Fitting a nanobody to a Thermoprotei transposase

A phenylalanine on a helix is the landmark of this site on our target, a transposase from Thermoprotei. Near it lie other hydrophobic side chains, a run of glutamates and a proline-rich loop. The binder is a nanobody. Its structures and the binding effects described here may be plausible, but they are predictions, not measurements.

Target sequence: MSKVRIIDGYRRILAVQREYVEELKEYNNLVKKFGFYLKPTHVVSVKGKKYIYHGRYWWKITYVREHGKTKVKWKYVGKDVPRGLPQPPRNPLKGLNYMREGNDVILNLDSFSKFKHIFYGLKLVIKE

Starting nanobody: QVQLQESGGGLVQAGGSLRLSCAASGTTVSSNFSGWYRQAPGKEREFVATITTSGITVYADSVKGRFTISRDNAKNTVYLQMNSLKPEDTAVYYCAVYDPGGRRGRRARTYWGQGTQVTVSS

A model of the two together, with the target as the first chain:
């Protein structure tokens, strides 16, 4: 219900997750050998607005032959680690959800409370 | 502290066999990706084999049917059985274990052993 706009919040998010993104890249290079891929975000576009959900979004990668060509198909398979794979690196932003506007982010008060430490020093605008 | 201790390398004639071992401490092979890589002089390190937590294996095309990766969870050890060895298999072989980190400030990363030399003579 109540929302907070964080000026330059998206730039801070990119900075905070830089180490995790590198760790995830290494992990994905391994799990791809077994036909899986872990995406750290789910992005929904509604009427030109982008909503970003940080978490664990598992995909299965399959190769199919169509019209003499091999195509890569992606099938979403859930938030749980596929059977037989090791645990992925910890996503420090898991549970952070927001609407992105340029370099700013807009998120509900609950999300802000959980993640206010990463936004330290940034300008906040409260929206009712 | 993660340590990986490789053993079992040596000199062998073409057509022969070797079994490499990698004893791990500070990380668990049963709950992580474990694998073998190799590097010949003047070449980049290349993938050889990996094994998942459930025992599913993947091999480089160059070693399929000749090499077998396995593990002993009780001994926290990963093995590479190398059969029908060829001079082209001559390389330093490295054990690798991916550790997802997270506890005690440990970062997610791949840990590497010191390497063990395998030399296959014709």
């Amino acid at each position: 219900m109540s929302k907070v706009r964080i000026i330059d919040g998206y730039r801070r998010i990119l900075a905070v997750q830089r180490e995790y993104v590198e760790e995830l890249k290494e992990y994905n290079n391994l799990v791809k050998k077994f036909g899986f891929y872990l995406k750290p975000t789910h992005v929904v576009s509604v009427k030109g607005k982008k909503y970003i959900y940080h978490g664990r979004y598992w995909w299965k990668i399959t190769y199919v032959r169509e019209h003499g060509k091999t195509k890569v198909k992606w099938k979403y398979v859930g938030k749980d680690v596929p059977r037989g794979l090791p645990q992925p690196p910890r996503n420090p932003l898991k549970g952070l959800n927001y609407m992105r506007e340029g370099n700013d982010v807009i998120l509900n008060l609950d999300s802000f409370s959980k993640f206010k430490h990463i936004f330290y020093g940034l300008k906040l605008v409260i929206k009712e | 502290q993660v340590q990986l201790q490789e053993s079992g390398g040596g000199l062998v004639q073409a057509g022969g066999s070797l079994r490499l071992s990698c004893a791990a401490s500070g990380t668990t092979v049963s709950s992580n990706f474990s694998g073998w890589y190799r590097q010949a002089p003047g070449k980049e390190r290349e993938f050889v084999a990996t094994i998942t937590t459930s025992g599913i294996t993947v091999y480089a095309d160059s070693v399929k049917g000749r090499f077998t990766i396995s593990r002993d969870n009780a001994k926290n050890t990963v093995y590479l059985q190398m059969n029908s060895l060829k001079p082209e298999d001559t390389a330093v072989y490295y054990c690798a274990v991916y550790d997802p980190g997270g506890r005690r400030g440990r970062r997610a990363r791949t840990y590497w052993g010191q390497g063990t030399q395998v030399t296959v003579s014709s």

Numbering runs sequentially along each chain and follows no antibody scheme. At the start, binder F33, in the CDR1 loop, lies against target L30, V31, F34, L85 and P86. CDR2 gathers around target F34 and hydrogen-bonds to the backbone of target G84, while CDR3 reaches target E19, E23 and E26. Each round makes one mutation in the template, meaning the best design so far, and only an improvement is carried forward.

Round 1 changes T to S at position 28, in CDR1, and our computational screen predicts essentially unchanged binding. Neither residue keeps a steady contact with the target, so the methyl group that distinguishes threonine from serine seems to matter little. The starting design remains the template.

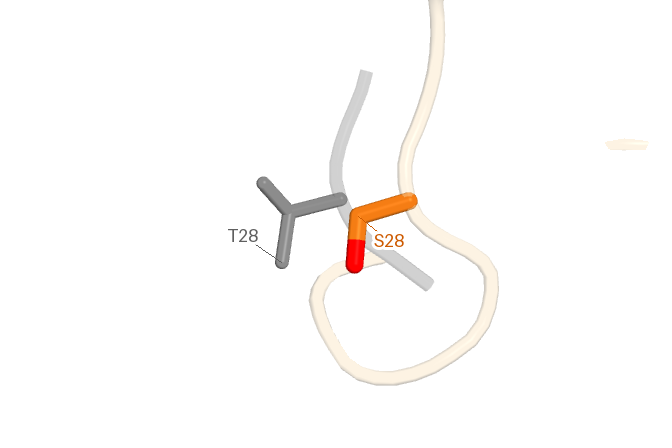
T to S at position 28, with the old side chain gray and the new one orange; target residues, blue in these close-ups, are too distant to appear here. Dashes in these pictures mark polar contacts in a single prediction; only those that persist from model to model count as bonds in the text.

In round 2, S to T at position 31 is predicted to be roughly binding-neutral. This CDR1 serine only grazes target P86, and threonine makes no lasting contact. There is apparently little to lose, and the template keeps serine.

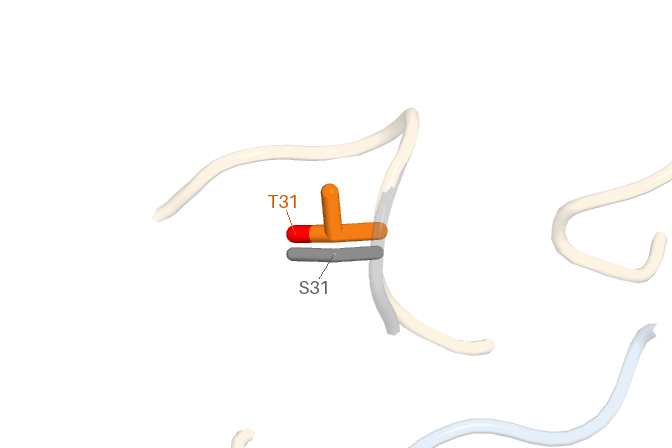
S to T at position 31, with no target residue near enough to draw.

The round 3 variant, P to W at position 100, shows reduced binding in the prediction. The CDR3 proline rests against target Q87, whereas with tryptophan the nanobody cannot be placed reliably on the target. Proline is compact and restricts the backbone, so a large, more flexible replacement may crowd the site or unsettle the loop. Proline stays.

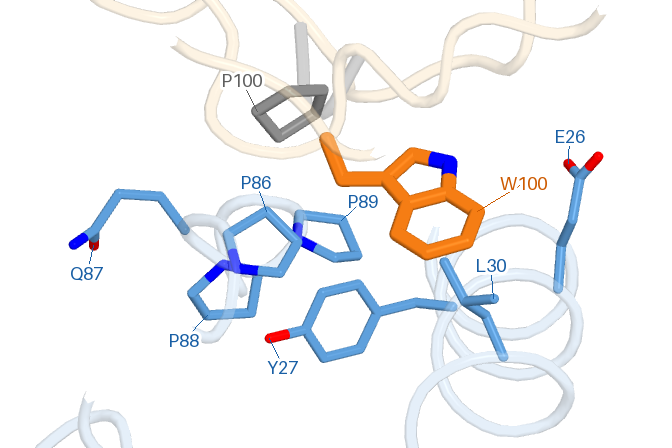
P to W at position 100, with target E26, Y27, L30 and P86 through P89.

Round 4 changes F to G at position 33, and one would expect this variant to bind more weakly than the template. The binder's phenylalanine spans the hydrophobic patch between the target's helix and loop, from L30, V31 and F34 across to L85 and P86. Glycine has no side chain to cover that surface, which probably explains why no convincing complex emerges. The mutation is dropped.

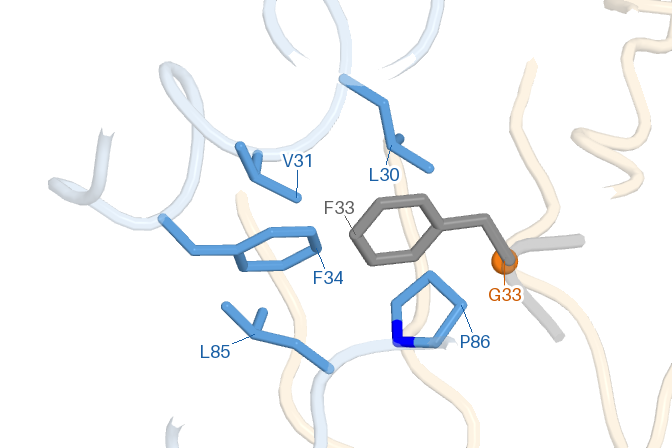
F to G at position 33, with target L30, V31, F34, L85 and P86.

For round 5, P to L at position 100, the predicted change in binding is a decrease. Leucine is hydrophobic and smaller than tryptophan, yet the contact with target Q87 again gives way to an uncertain arrangement. Tryptophan's great size is therefore unlikely to be the whole explanation, and the template is unchanged.

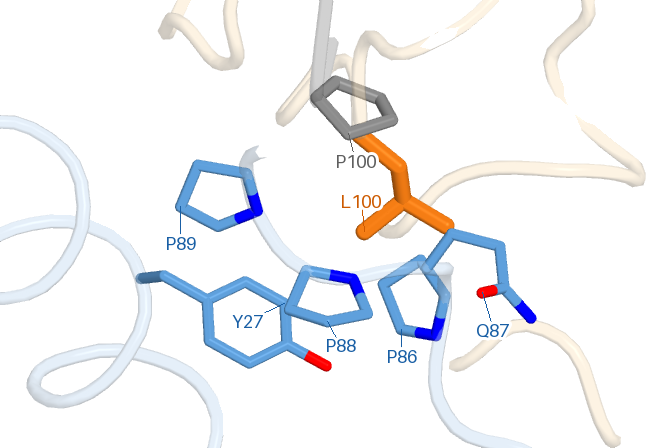
P to L at position 100, overlaid on the template's pose, with target Y27 and P86 through P89.

In round 6, the screen predicts that P to I at position 100 weakens binding. Isoleucine branches closer to the backbone than leucine but likewise yields no trustworthy placement. All these replacements lack proline's ring, suggesting that the residue beside target Q87 helps shape CDR3. Proline is retained.

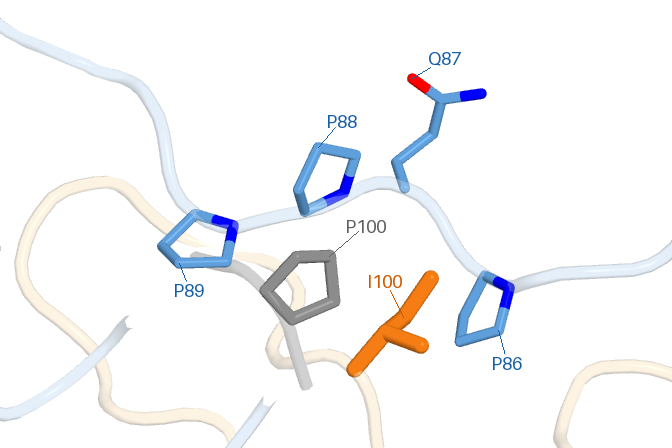
P to I at position 100, with target P86, Q87, P88 and P89.

Round 7, Y to R at position 98, is a predicted loss for binding. This CDR3 tyrosine lies along target E26, Y27 and L30, while the arginine variant has no well-defined bound position. A positive charge might seem suited to the nearby glutamates, but a flat aromatic ring probably fits this stretch of helix better. Tyrosine stays.

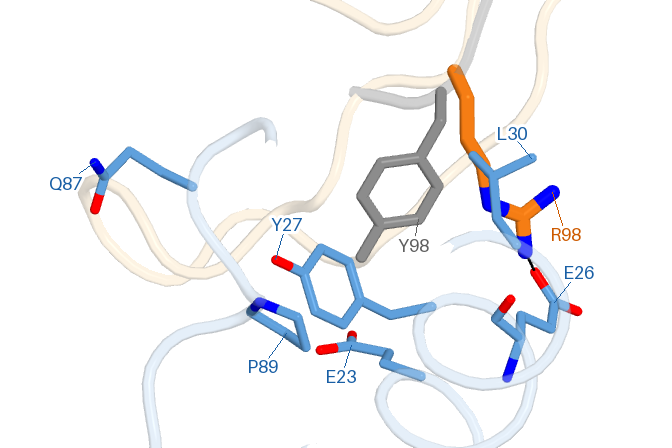
Y to R at position 98, with target residues including E23, E26, Y27 and L30.

The round 8 variant, A to H at position 108, shows reduced computed binding. In CDR3, this alanine sits against target E23 and P89, and its backbone hydrogen-bonds to E23. With histidine the geometry of the complex is uncertain. Such a close backbone approach may leave little room for a ring, and the template keeps alanine.

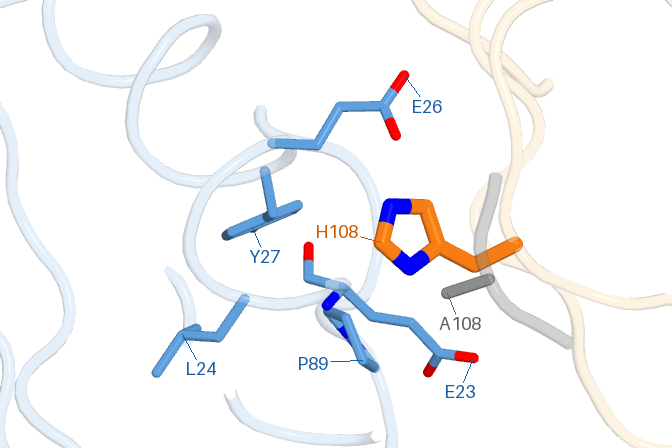
A to H at position 108, with target E23, L24, E26, Y27 and P89.

Round 9 changes V to L at position 58, and one would expect about the same affinity as the template's. Both side chains reach from CDR2 to target K33 and F34. The position seems to accommodate an extra carbon without profiting from it, so valine remains.

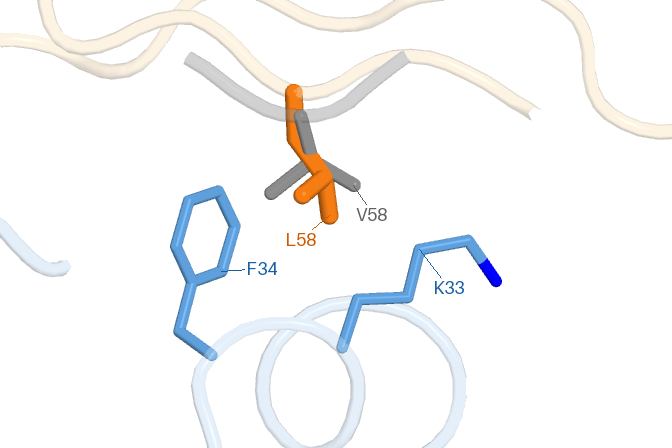
V to L at position 58, with target K33 and F34.

For round 10, S to M at position 34, the computed effect on binding is a decrease. This CDR1 serine has no stable contact with the target, and the methionine variant cannot be positioned with confidence, so the contacts do not explain the result. The longer side chain might disturb neighboring binder residues such as F33. Serine is kept.

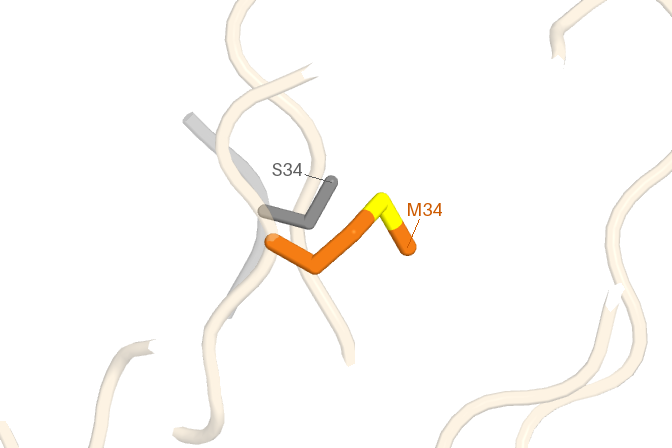
S to M at binder position 34, with no target residue within drawing range.

In round 11, the screen predicts that I to L at position 56 strengthens binding greatly. Leucine lies against target F34, as isoleucine does, but contacts appear elsewhere. In the same CDR2 loop, binder T52 gains a hydrogen bond to the backbone of target G84, and binder S54 settles against that glycine. Binder F33 also reaches target Y27. Moving the side-chain branch away from the backbone may let CDR2 seat itself better. This variant becomes the template.

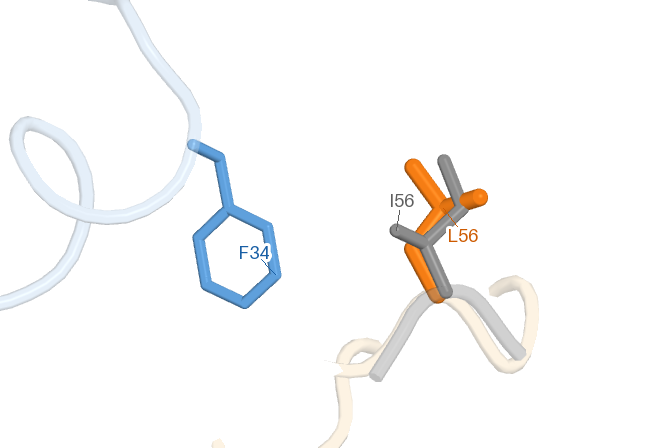
I to L at position 56, with target F34.

Round 12, T to N at position 50, is a loss for modelled binding. Either CDR2 residue touches target F34, but in the variant binder Y98 loses its contact with target E26. A polar amide is plausibly a poorer neighbor for the phenylalanine ring than threonine with its methyl group. Threonine stays.

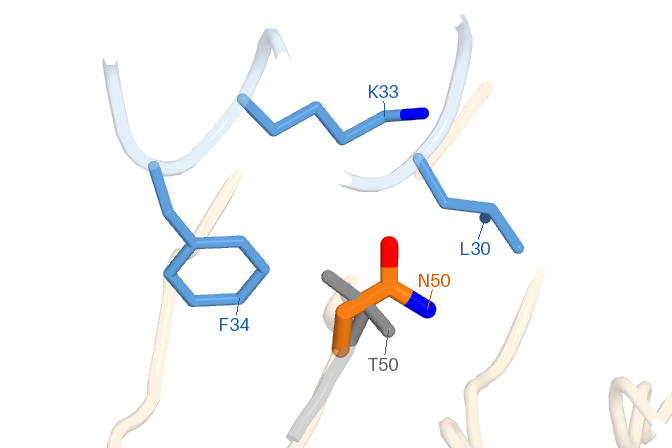
T to N at position 50, with target L30, K33 and F34.

The round 13 variant, A to L at position 108, shows sharply reduced binding in the prediction. Alanine's close fit with target E23 and P89 is replaced by no dependable arrangement. Since polar histidine and hydrophobic leucine both fare worse, size is the likelier problem than polarity. The template is unchanged.

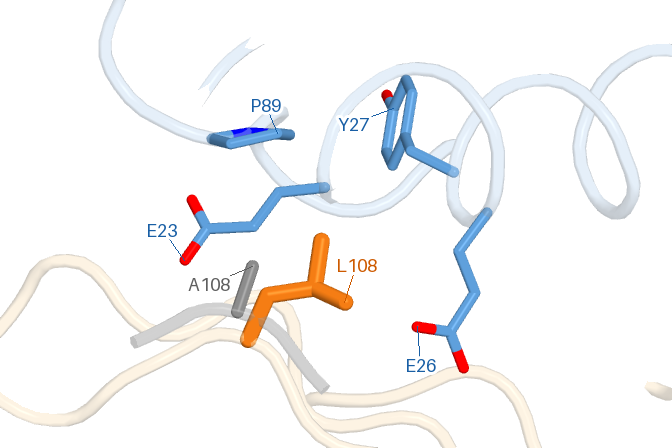
A to L at position 108, with target E23, E26, Y27 and P89.

Round 14 changes F to L at position 33, and one would expect far weaker binding than the template's. The binder's ring now covers target Y27, L30, V31, F34 and P86, and with leucine the placement becomes unreliable. Taken with the glycine result, this suggests that the patch needs a broad, flat side chain and that hydrophobicity alone is insufficient. Phenylalanine remains.

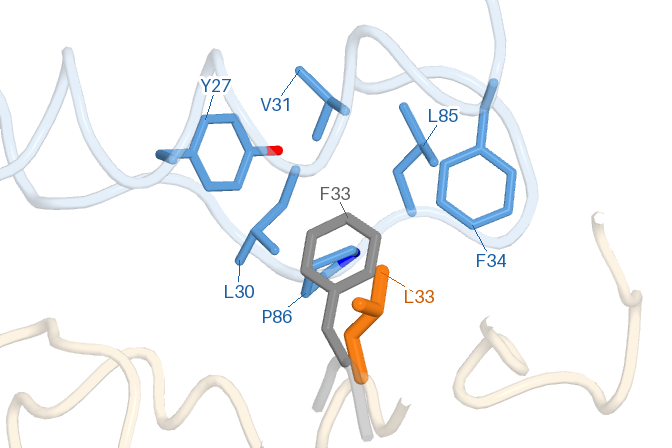
F to L at position 33, with target Y27, L30, V31, F34, L85 and P86.

For round 15, L to G at position 56, the predicted change in binding is an increase. Leucine rests on target F34 and glycine merely brushes it, while binder Y98 gains a contact with target P89. Leucine thus beats isoleucine, and glycine beats leucine. One reading of that order is that freedom for the CDR2 backbone matters more here than side-chain packing, since isoleucine restricts it most and glycine least. The glycine variant becomes the template.

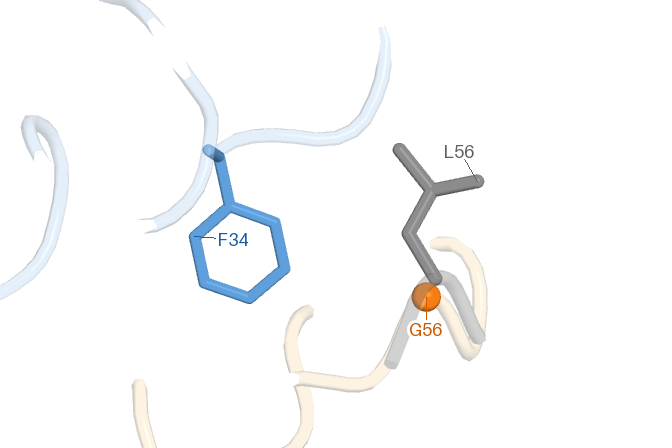
L to G at position 56, with target F34.

In round 16, the screen predicts that T to S at position 52 weakens binding greatly. Serine still touches target F34 but, despite having a hydroxyl, loses threonine's hydrogen bond to the backbone of target G84. Binder S54 no longer rests on G84, binder F33 leaves target Y27, and binder Y98 loses a hydrogen bond to the backbone of target E23.

Contacts gained by binder F33, T53 and P100, with target L85, G84 and Q87 respectively, do not compensate. Threonine's methyl group may orient its hydroxyl and thereby help position the wider interface. The template keeps threonine.

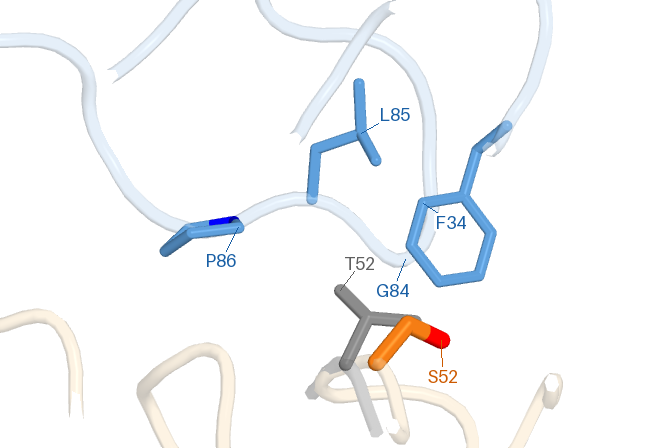
T to S at position 52, with target F34, G84, L85 and P86.

Round 17, T to I at position 28, is a predicted loss for binding. Neither residue holds a contact with the target, although binder F33 picks up target L85 and binder Y98 loses target P89. These shifts give no clear explanation. Given the earlier tolerance of serine, this part of CDR1 may prefer a small polar residue. Threonine stays.

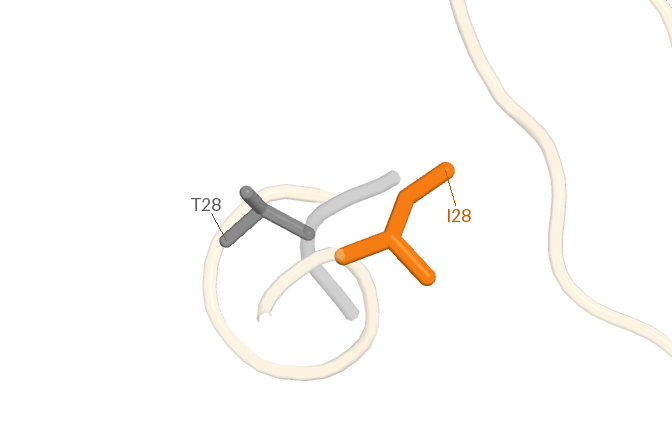
T to I at position 28, with no target residue close enough to show.

The round 18 variant, P to W at position 100 in the current template, shows greatly reduced computed binding. Proline now only skims target Q87, P88 and P89, yet tryptophan again leaves the complex ill-defined. Such a large effect from so light a contact fits the idea that proline supports the shape of CDR3. The mutation is discarded.

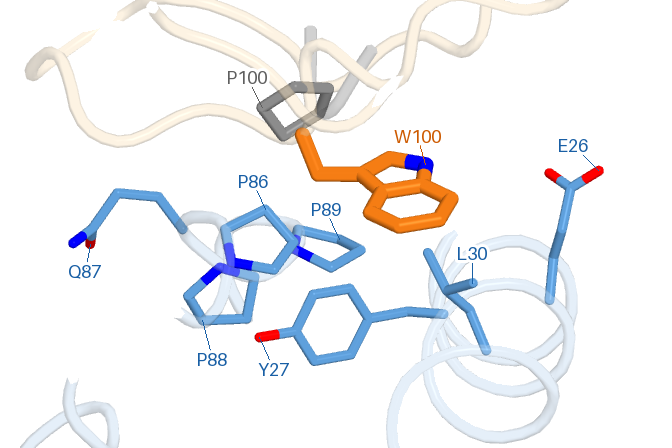
P to W at position 100, beside target E26, Y27, L30 and P86 through P89.

The best design overall comes from round 15. It differs from the start only by I to G at position 56, reached by way of leucine. Its predicted binding is far better than the starting design's, although the modelled interface carries only moderate confidence.

Final nanobody: QVQLQESGGGLVQAGGSLRLSCAASGTTVSSNFSGWYRQAPGKEREFVATITTSGGTVYADSVKGRFTISRDNAKNTVYLQMNSLKPEDTAVYYCAVYDPGGRRGRRARTYWGQGTQVTVSS

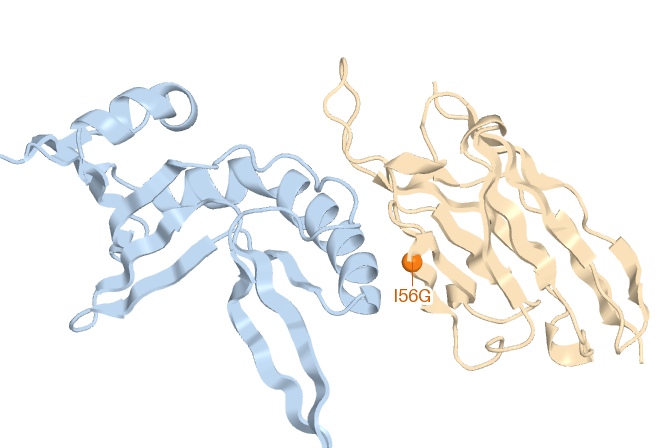
The final complex, with the target pale blue, the binder pale orange and the changed position, 56, marked by orange spheres.

What, then, does this target want from a binder? The predictions favor aromatic side chains on its hydrophobic surface, with binder F33 across target Y27, L30, V31, F34 and P86, and binder Y98 against target E26, Y27, L30 and P89. Around target F34 they favor threonine at binder positions 50 and 52, valine or leucine at 58, and glycine at 56. In the best design, binder T52, T53 and S54 hydrogen-bond to the backbone of target G84.

In CDR3 the predictions favor proline at 100 and a small side chain at 108, where the backbone meets target E23. Binder R107 forms a salt bridge with target E19, binder T110 hydrogen-bonds to target E26, and the framework's F47 rests on target K33, but no mutation tests these contacts.

The predictions argue against removing the aromatic ring at binder position 33 or 98, replacing proline at 100, adding bulk at 34 or 108, or using isoleucine at 28 or 56. They also disfavor asparagine at 50 and serine at 52, where even the loss of a methyl group is computed to be costly.